The target was a MobA-like NTP transferase domain-containing protein from Rhodobacterales.

Target sequence: MTAAAGLVPVVILAAGQSRRMRGRDKLLEPLGGVAILRRQAEAALSLGVPVIVALPPAPHPRHDLLADLPVERLEVADAVEGLSHSLRAAIAALPEGTAGVMVMLGDLPGIGAPELATVLRARQNVPDAQAWQGATEDGAPGHPILLSSALFPQLADLTGDVGAGPLLRRLPEDARHLVPLPGLRARHDLDTPEDWDTYRAATGL

Starting minibinder: SPEARAFERRSLESLERLEAAIESGDFTGLERAELQFLLWRARRVLTELRRSGGDDSELRRRFGRLLEEVARAIEELREARRR

This is the structural model for those sequences.
Amino acid sequence: MTAAAGLVPVVILAAGQSRRMRGRDKLLEPLGGVAILRRQAEAALSLGVPVIVALPPAPHPRHDLLADLPVERLEVADAVEGLSHSLRAAIAALPEGTAGVMVMLGDLPGIGAPELATVLRARQNVPDAQAWQGATEDGAPGHPILLSSALFPQLADLTGDVGAGPLLRRLPEDARHLVPLPGLRARHDLDTPEDWDTYRAATGL
Amino acid sequence: SPEARAFERRSLESLERLEAAIESGDFTGLERAELQFLLWRARRVLTELRRSGGDDSELRRRFGRLLEEVARAIEELREARRR
Repeated sequence: MTAAAGLVPVVILAAGQSRRMRGRDKLLEPLGGVAILRRQAEAALSLGVPVIVALPPAPHPRHDLLADLPVERLEVADAVEGLSHSLRAAIAALPEGTAGVMVMLGDLPGIGAPELATVLRARQNVPDAQAWQGATEDGAPGHPILLSSALFPQLADLTGDVGAGPLLRRLPEDARHLVPLPGLRARHDLDTPEDWDTYRAATGL
Repeated sequence: SPEARAFERRSLESLERLEAAIESGDFTGLERAELQFLLWRARRVLTELRRSGGDDSELRRRFGRLLEEVARAIEELREARRR
């Protein structure tokens, strides 16, 4: 089985603001002594694939955090207008021949290398789908999301602040494969200092 | 142009050989990610060259330099593993 035609980079969407962290940047907050954004980048790198991180324009502390990692730091000037702008910019940066893209968020601490690998394997097991989307154990759609290159034209046309959700909902049922992950990790984001306190207490990180 | 198409064909063959070398090598995940990052930069330059019609000599030279960098990185990692 040749992997050369099946290049699937990871894109981490990390250009958004931390509006409910009382002046702190949630993506710089540590878990086990390492900032969450760096943990997510390292998890993606462990897959042995190219990693693109969508970031606010430099200078920004998120850039410094990742400067020594072999990731492409993609500046997204209009990211405040919503996730669709970051995603469009990432799709536009992909080389020709890219078979798909794995989309990750910077603030889902329960998504690491095992979860990314599980979604990657789902593409191999269900090759006729166009999207392989991480879901909660009970089936609620979340992240990470692996998108086939067949969807890239439609992703390039996204507008507004809604991201890929509407596109995914319009896919035929057999084109969108949900991939259950343990618990709520596919949707469990951290937005407030209280969310962080709760998560650290529950996990020991 | 015929020259641009010939360059593209050779470039795609070179990328496939280097990708195969990365895939067949006994590299750690991080080493593989580093090699794939370098190769990804080369793929981006080739995409840019195609968009420019294939005749941009600076992009051709940049692509060549990036391929040399990938090959060198592969060999350096192989030598480090021989110890």

Every structure and binding outcome here was computed, not measured.

The modeled complex suggested that R32H/R44N loosened binding relative to the starting design, the first template. On the binder's second helix, R32 had rested against target G48, while R44 had formed a salt bridge with target E72 and touched P95. The mutant could not be placed reliably on the target. Asparagine is short and uncharged, so losing the salt bridge was a plausible cause, although the two changes were not separated.

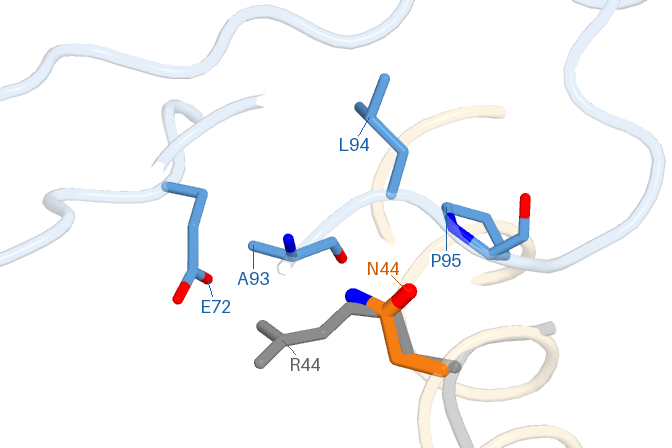
The R44N site is shown near target E72, A93, L94 and P95, with the old side chain gray, the new one orange and target residues blue. Throughout, dashed lines are the polar contacts of just the one model drawn; the text follows the consensus of the predictions, so the two can differ.

The E19R mutant was also predicted to bind more weakly than the template. E19, on the binder's first helix, had only grazed target A4, yet reversing its charge left the binding position uncertain. So faint a contact did not explain the loss.

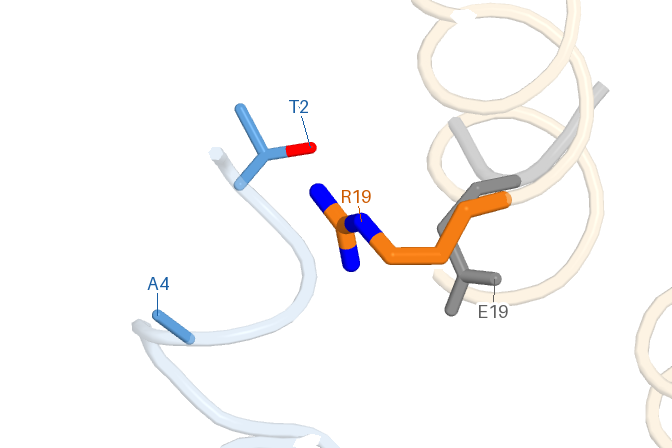
E19R is shown with target T2 and A4.

For E23N/F37Q, predicted affinity was similar to the template's. In the first helix, position 23 gave up a marginal contact with target A3. In the second, F37 had lain against target P70, V71 and E72; glutamine kept the first two, reached P50 and hydrogen bonded to the backbone of V51. These gains may have offset the loss of the aromatic ring. The template was retained.

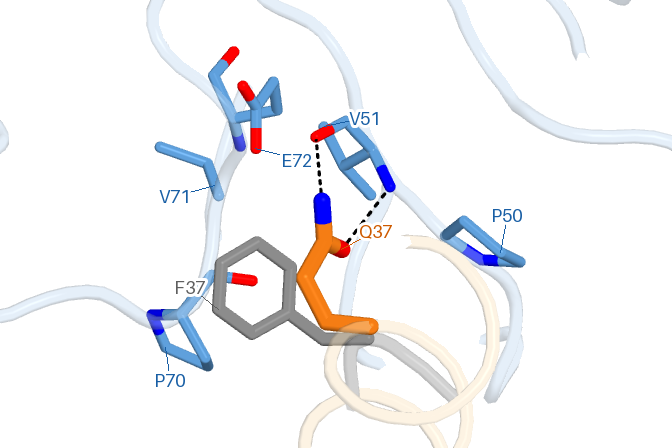
F37Q is shown among target P50, V51, P70, V71 and E72.

With E23P, the target was expected to be held more weakly, and no dependable binding arrangement emerged. Asparagine had been tolerated here in the preceding mutant, so losing the brush with target A3 was an unlikely cause. Proline lacks a backbone amide hydrogen and may have distorted the first helix.

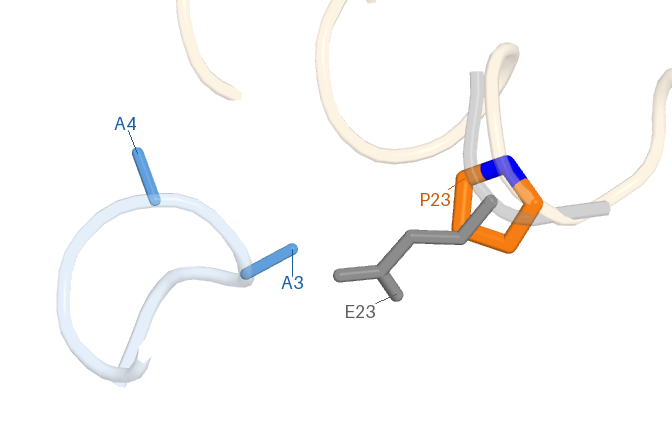
E23P is shown beside target A3 and A4.

A33Q probably impaired binding severely, according to the prediction. The methyl group of A33, on the binder's second helix, had fitted against target L45 and G48, and the mutant had no well-defined position on the target. Glycine lets a partner helix approach closely, which presumably left too little room for glutamine.

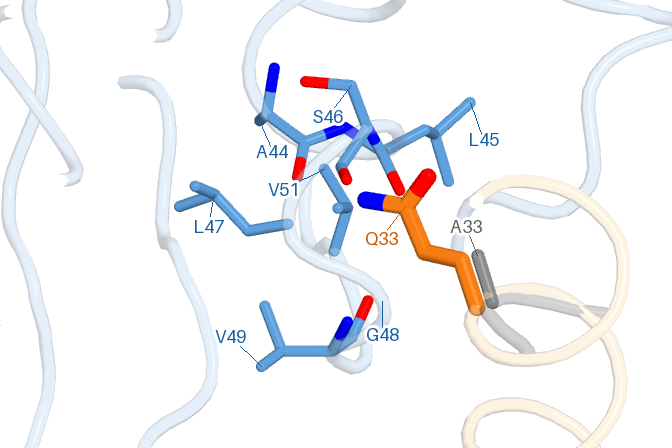
A33Q is laid onto the earlier design's pose, near target L45, G48, V49 and V51.

Modeling suggested that L12A/W40L tightened binding, and this mutant became the template. Position 12, in the first helix, made no lasting target contact as either residue. In the second helix, W40 had touched target P50, I52, E72 and P95; leucine kept all but E72. Meanwhile, binder R44 settled against target E72 and A93 and gained a hydrogen bond to the A93 backbone. The smaller side chain may have covered the nonpolar patch while making room for this arginine, though a contribution from L12A could not be excluded.

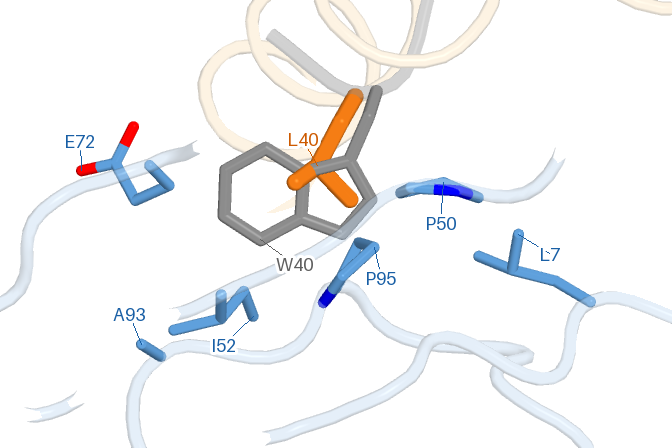
W40L is shown with target L7, P50, I52, E72, A93 and P95.

The computed binding of R43P/R44E was far weaker than that of the new template, with no credible docked arrangement. Binder R43 had leaned on target P95, and R44 had engaged E72 and A93. Proline could have disrupted the contacting helix, while glutamate replaced the salt bridge partner of E72 with a like charge. Either might have sufficed.

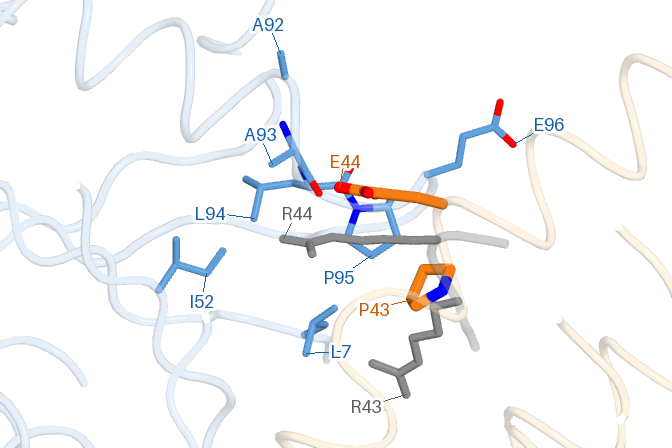
R43P/R44E is laid onto the earlier design's pose, near target I52, A93, P95 and E96.

E8L left predicted affinity about the same and was not kept. Neither residue at this first-helix position made steady contact with the target, so the added hydrophobic surface apparently had nothing to bury against.

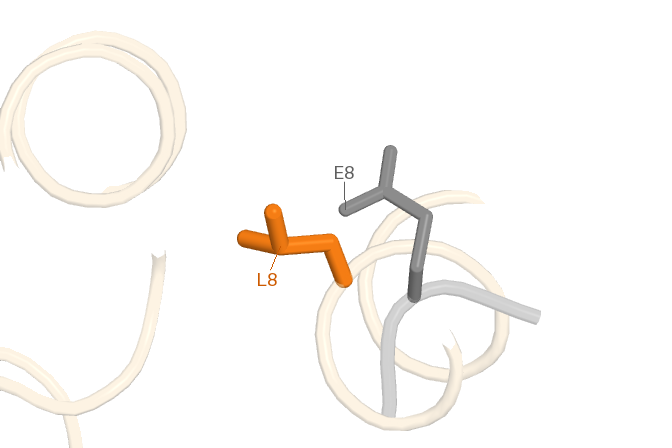
E8L is shown with no target residue close enough to draw.

The T47N mutant was expected to hold the target less tightly than the template. T47, on the binder's second helix, had touched target E96 and hydrogen bonded to its backbone. Asparagine touched P95 and E96 but lost the bond, and binder R44 no longer lay as snugly against target E72. Polarity alone seemed insufficient, since a hydrogen bond also requires suitable reach and direction.

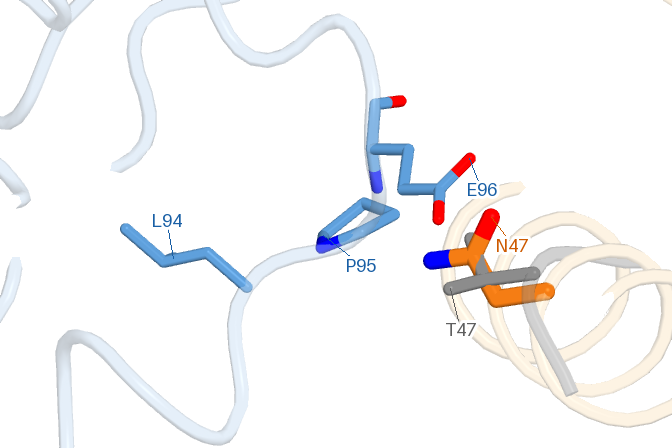
T47N is shown with target L94, P95 and E96.

A20R probably made no difference to modeled binding, and the template stayed. Even the long arginine side chain found no consistent target partner from this position on the first helix.

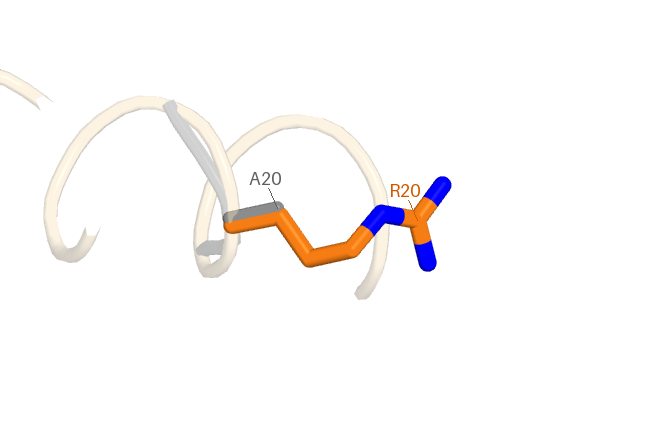
A20R is shown with no target residue within drawing range.

The model suggested that E34Y greatly loosened binding. E34, on the binder's second helix, had lain against target P70, whereas the mutant could not be docked with confidence. Aromatic rings often stack well on proline, but here tyrosine may have been too bulky. The single original contact did not establish the cause.

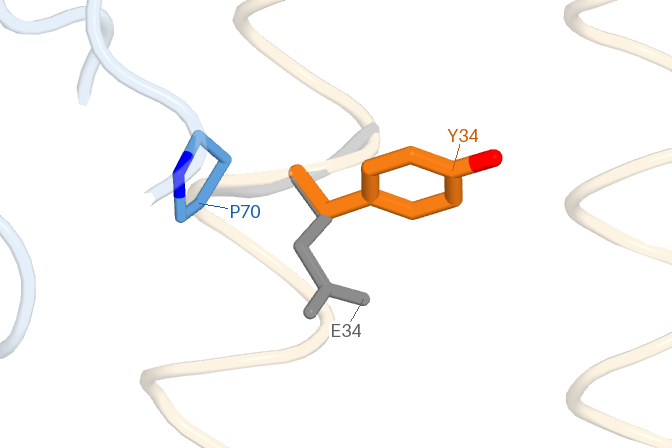
E34Y is laid onto the earlier design's pose, beside target P70.

Predicted binding of L30K was stronger than that of the template, which it replaced. L30, on the second helix, had rested against target L45 and P70. Lysine only skimmed L45, L69 and P70, and binder R44 lost its close packing with target E72. These contacts did not account for the gain, although a flexible, charged residue may have suited the edge of the interface.

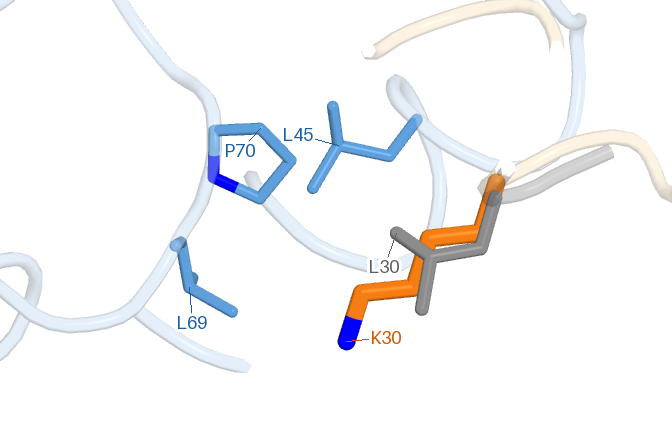
L30K is shown with target L45, L69 and P70.

For R32Q, computed affinity was similar to the template's, and the change was not carried forward. Glutamine preserved the contact with target G48, so a positive charge appeared unnecessary at binder position 32. This made R44N the more suspect change in the first mutant, though histidine at 32 was never tested alone.

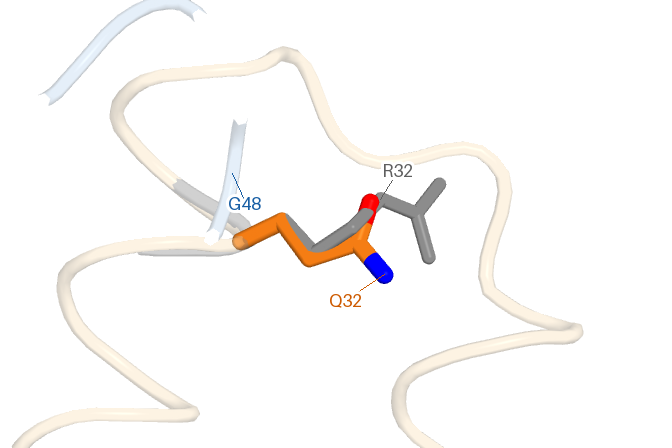
R32Q is shown next to target G48.

With F37L, the target was predicted to be held far more tightly, and the mutant became the template. In the preceding template, F37 had touched target V71 and E72. Leucine kept both and added P50, while binder R41 gained a salt bridge with E72 and binder R44 lost contact with target P95. Glutamine at 37 had also reached P50 without a net gain, albeit in a different background. The benefit therefore probably came from a compact, nonpolar side chain that also let R41 approach E72.

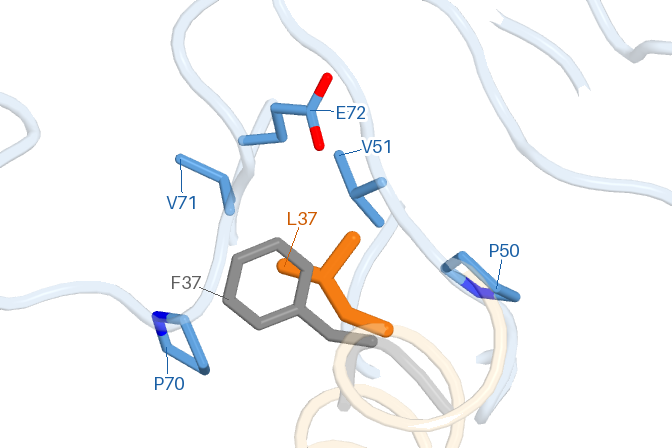
F37L is shown among target P50, V51, P70, V71 and E72.

L37E/R41H probably impaired binding greatly, as the prediction yielded no trustworthy complex. Binder L37 had covered target P50, V71 and E72, and R41 had paired with E72. Glutamate brought negative charge to a largely nonpolar site beside that acidic residue, and the shorter, mostly neutral histidine was unlikely to preserve the salt bridge. Their separate effects were unresolved.

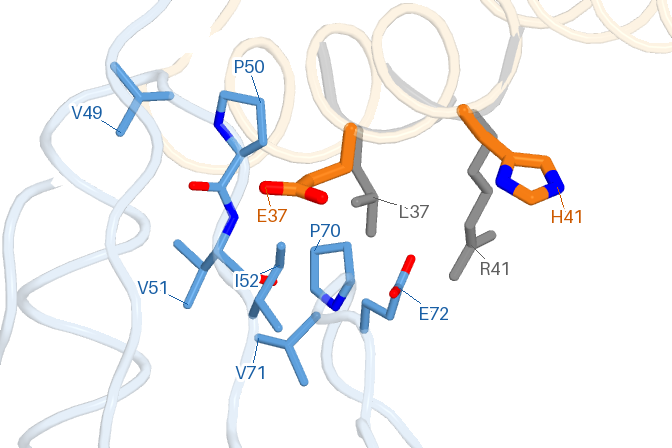
L37E/R41H is laid onto the earlier design's pose, near target P50, V51, V71 and E72.

The best design carried L12A/L30K/F37L/W40L. It had a confidently modeled interface and was predicted to bind far better than the starting design.

Final sequence: SPEARAFERRSAESLERLEAAIESGDFTGKERAELQLLLLRARRVLTELRRSGGDDSELRRRFGRLLEEVARAIEELREARRR

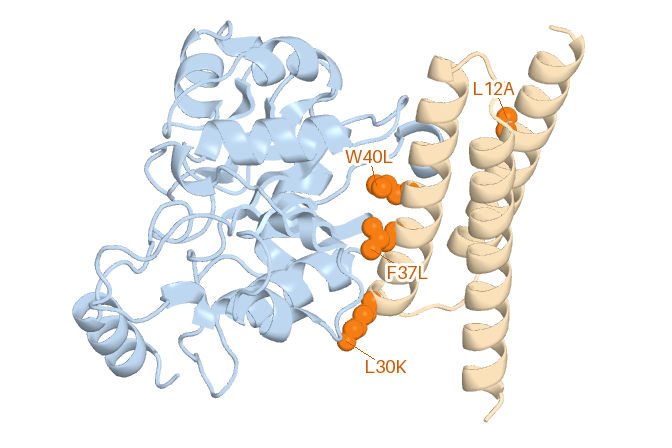
The whole final complex is shown with the target pale blue, the binder pale orange and side chains that differ from the start as orange spheres.

Overall, the predictions favored an interface carried by the binder's second helix. It had a small residue at 33 against target L45 and G48, and leucines rather than aromatics at 37 and 40, over target P50/V71 and P50/P95, respectively. Arginines at 41 and 44 paired with target E72, and threonine at 47 bonded to the E96 backbone. Binder Q36, R43 and R50 also contacted target P50, P95 and E96, respectively, but were never changed alone. Lysine was preferred to leucine at 30, while 32 accepted arginine or glutamine.

The predictions argued against larger side chains at 33 and 34, asparagine at 47, proline in either helix, and combinations that removed arginine or added negative charge near target E72. On the first helix, positions 8 and 20 tolerated change, but arginine at 19 was disfavored despite that position's minimal contact with the target.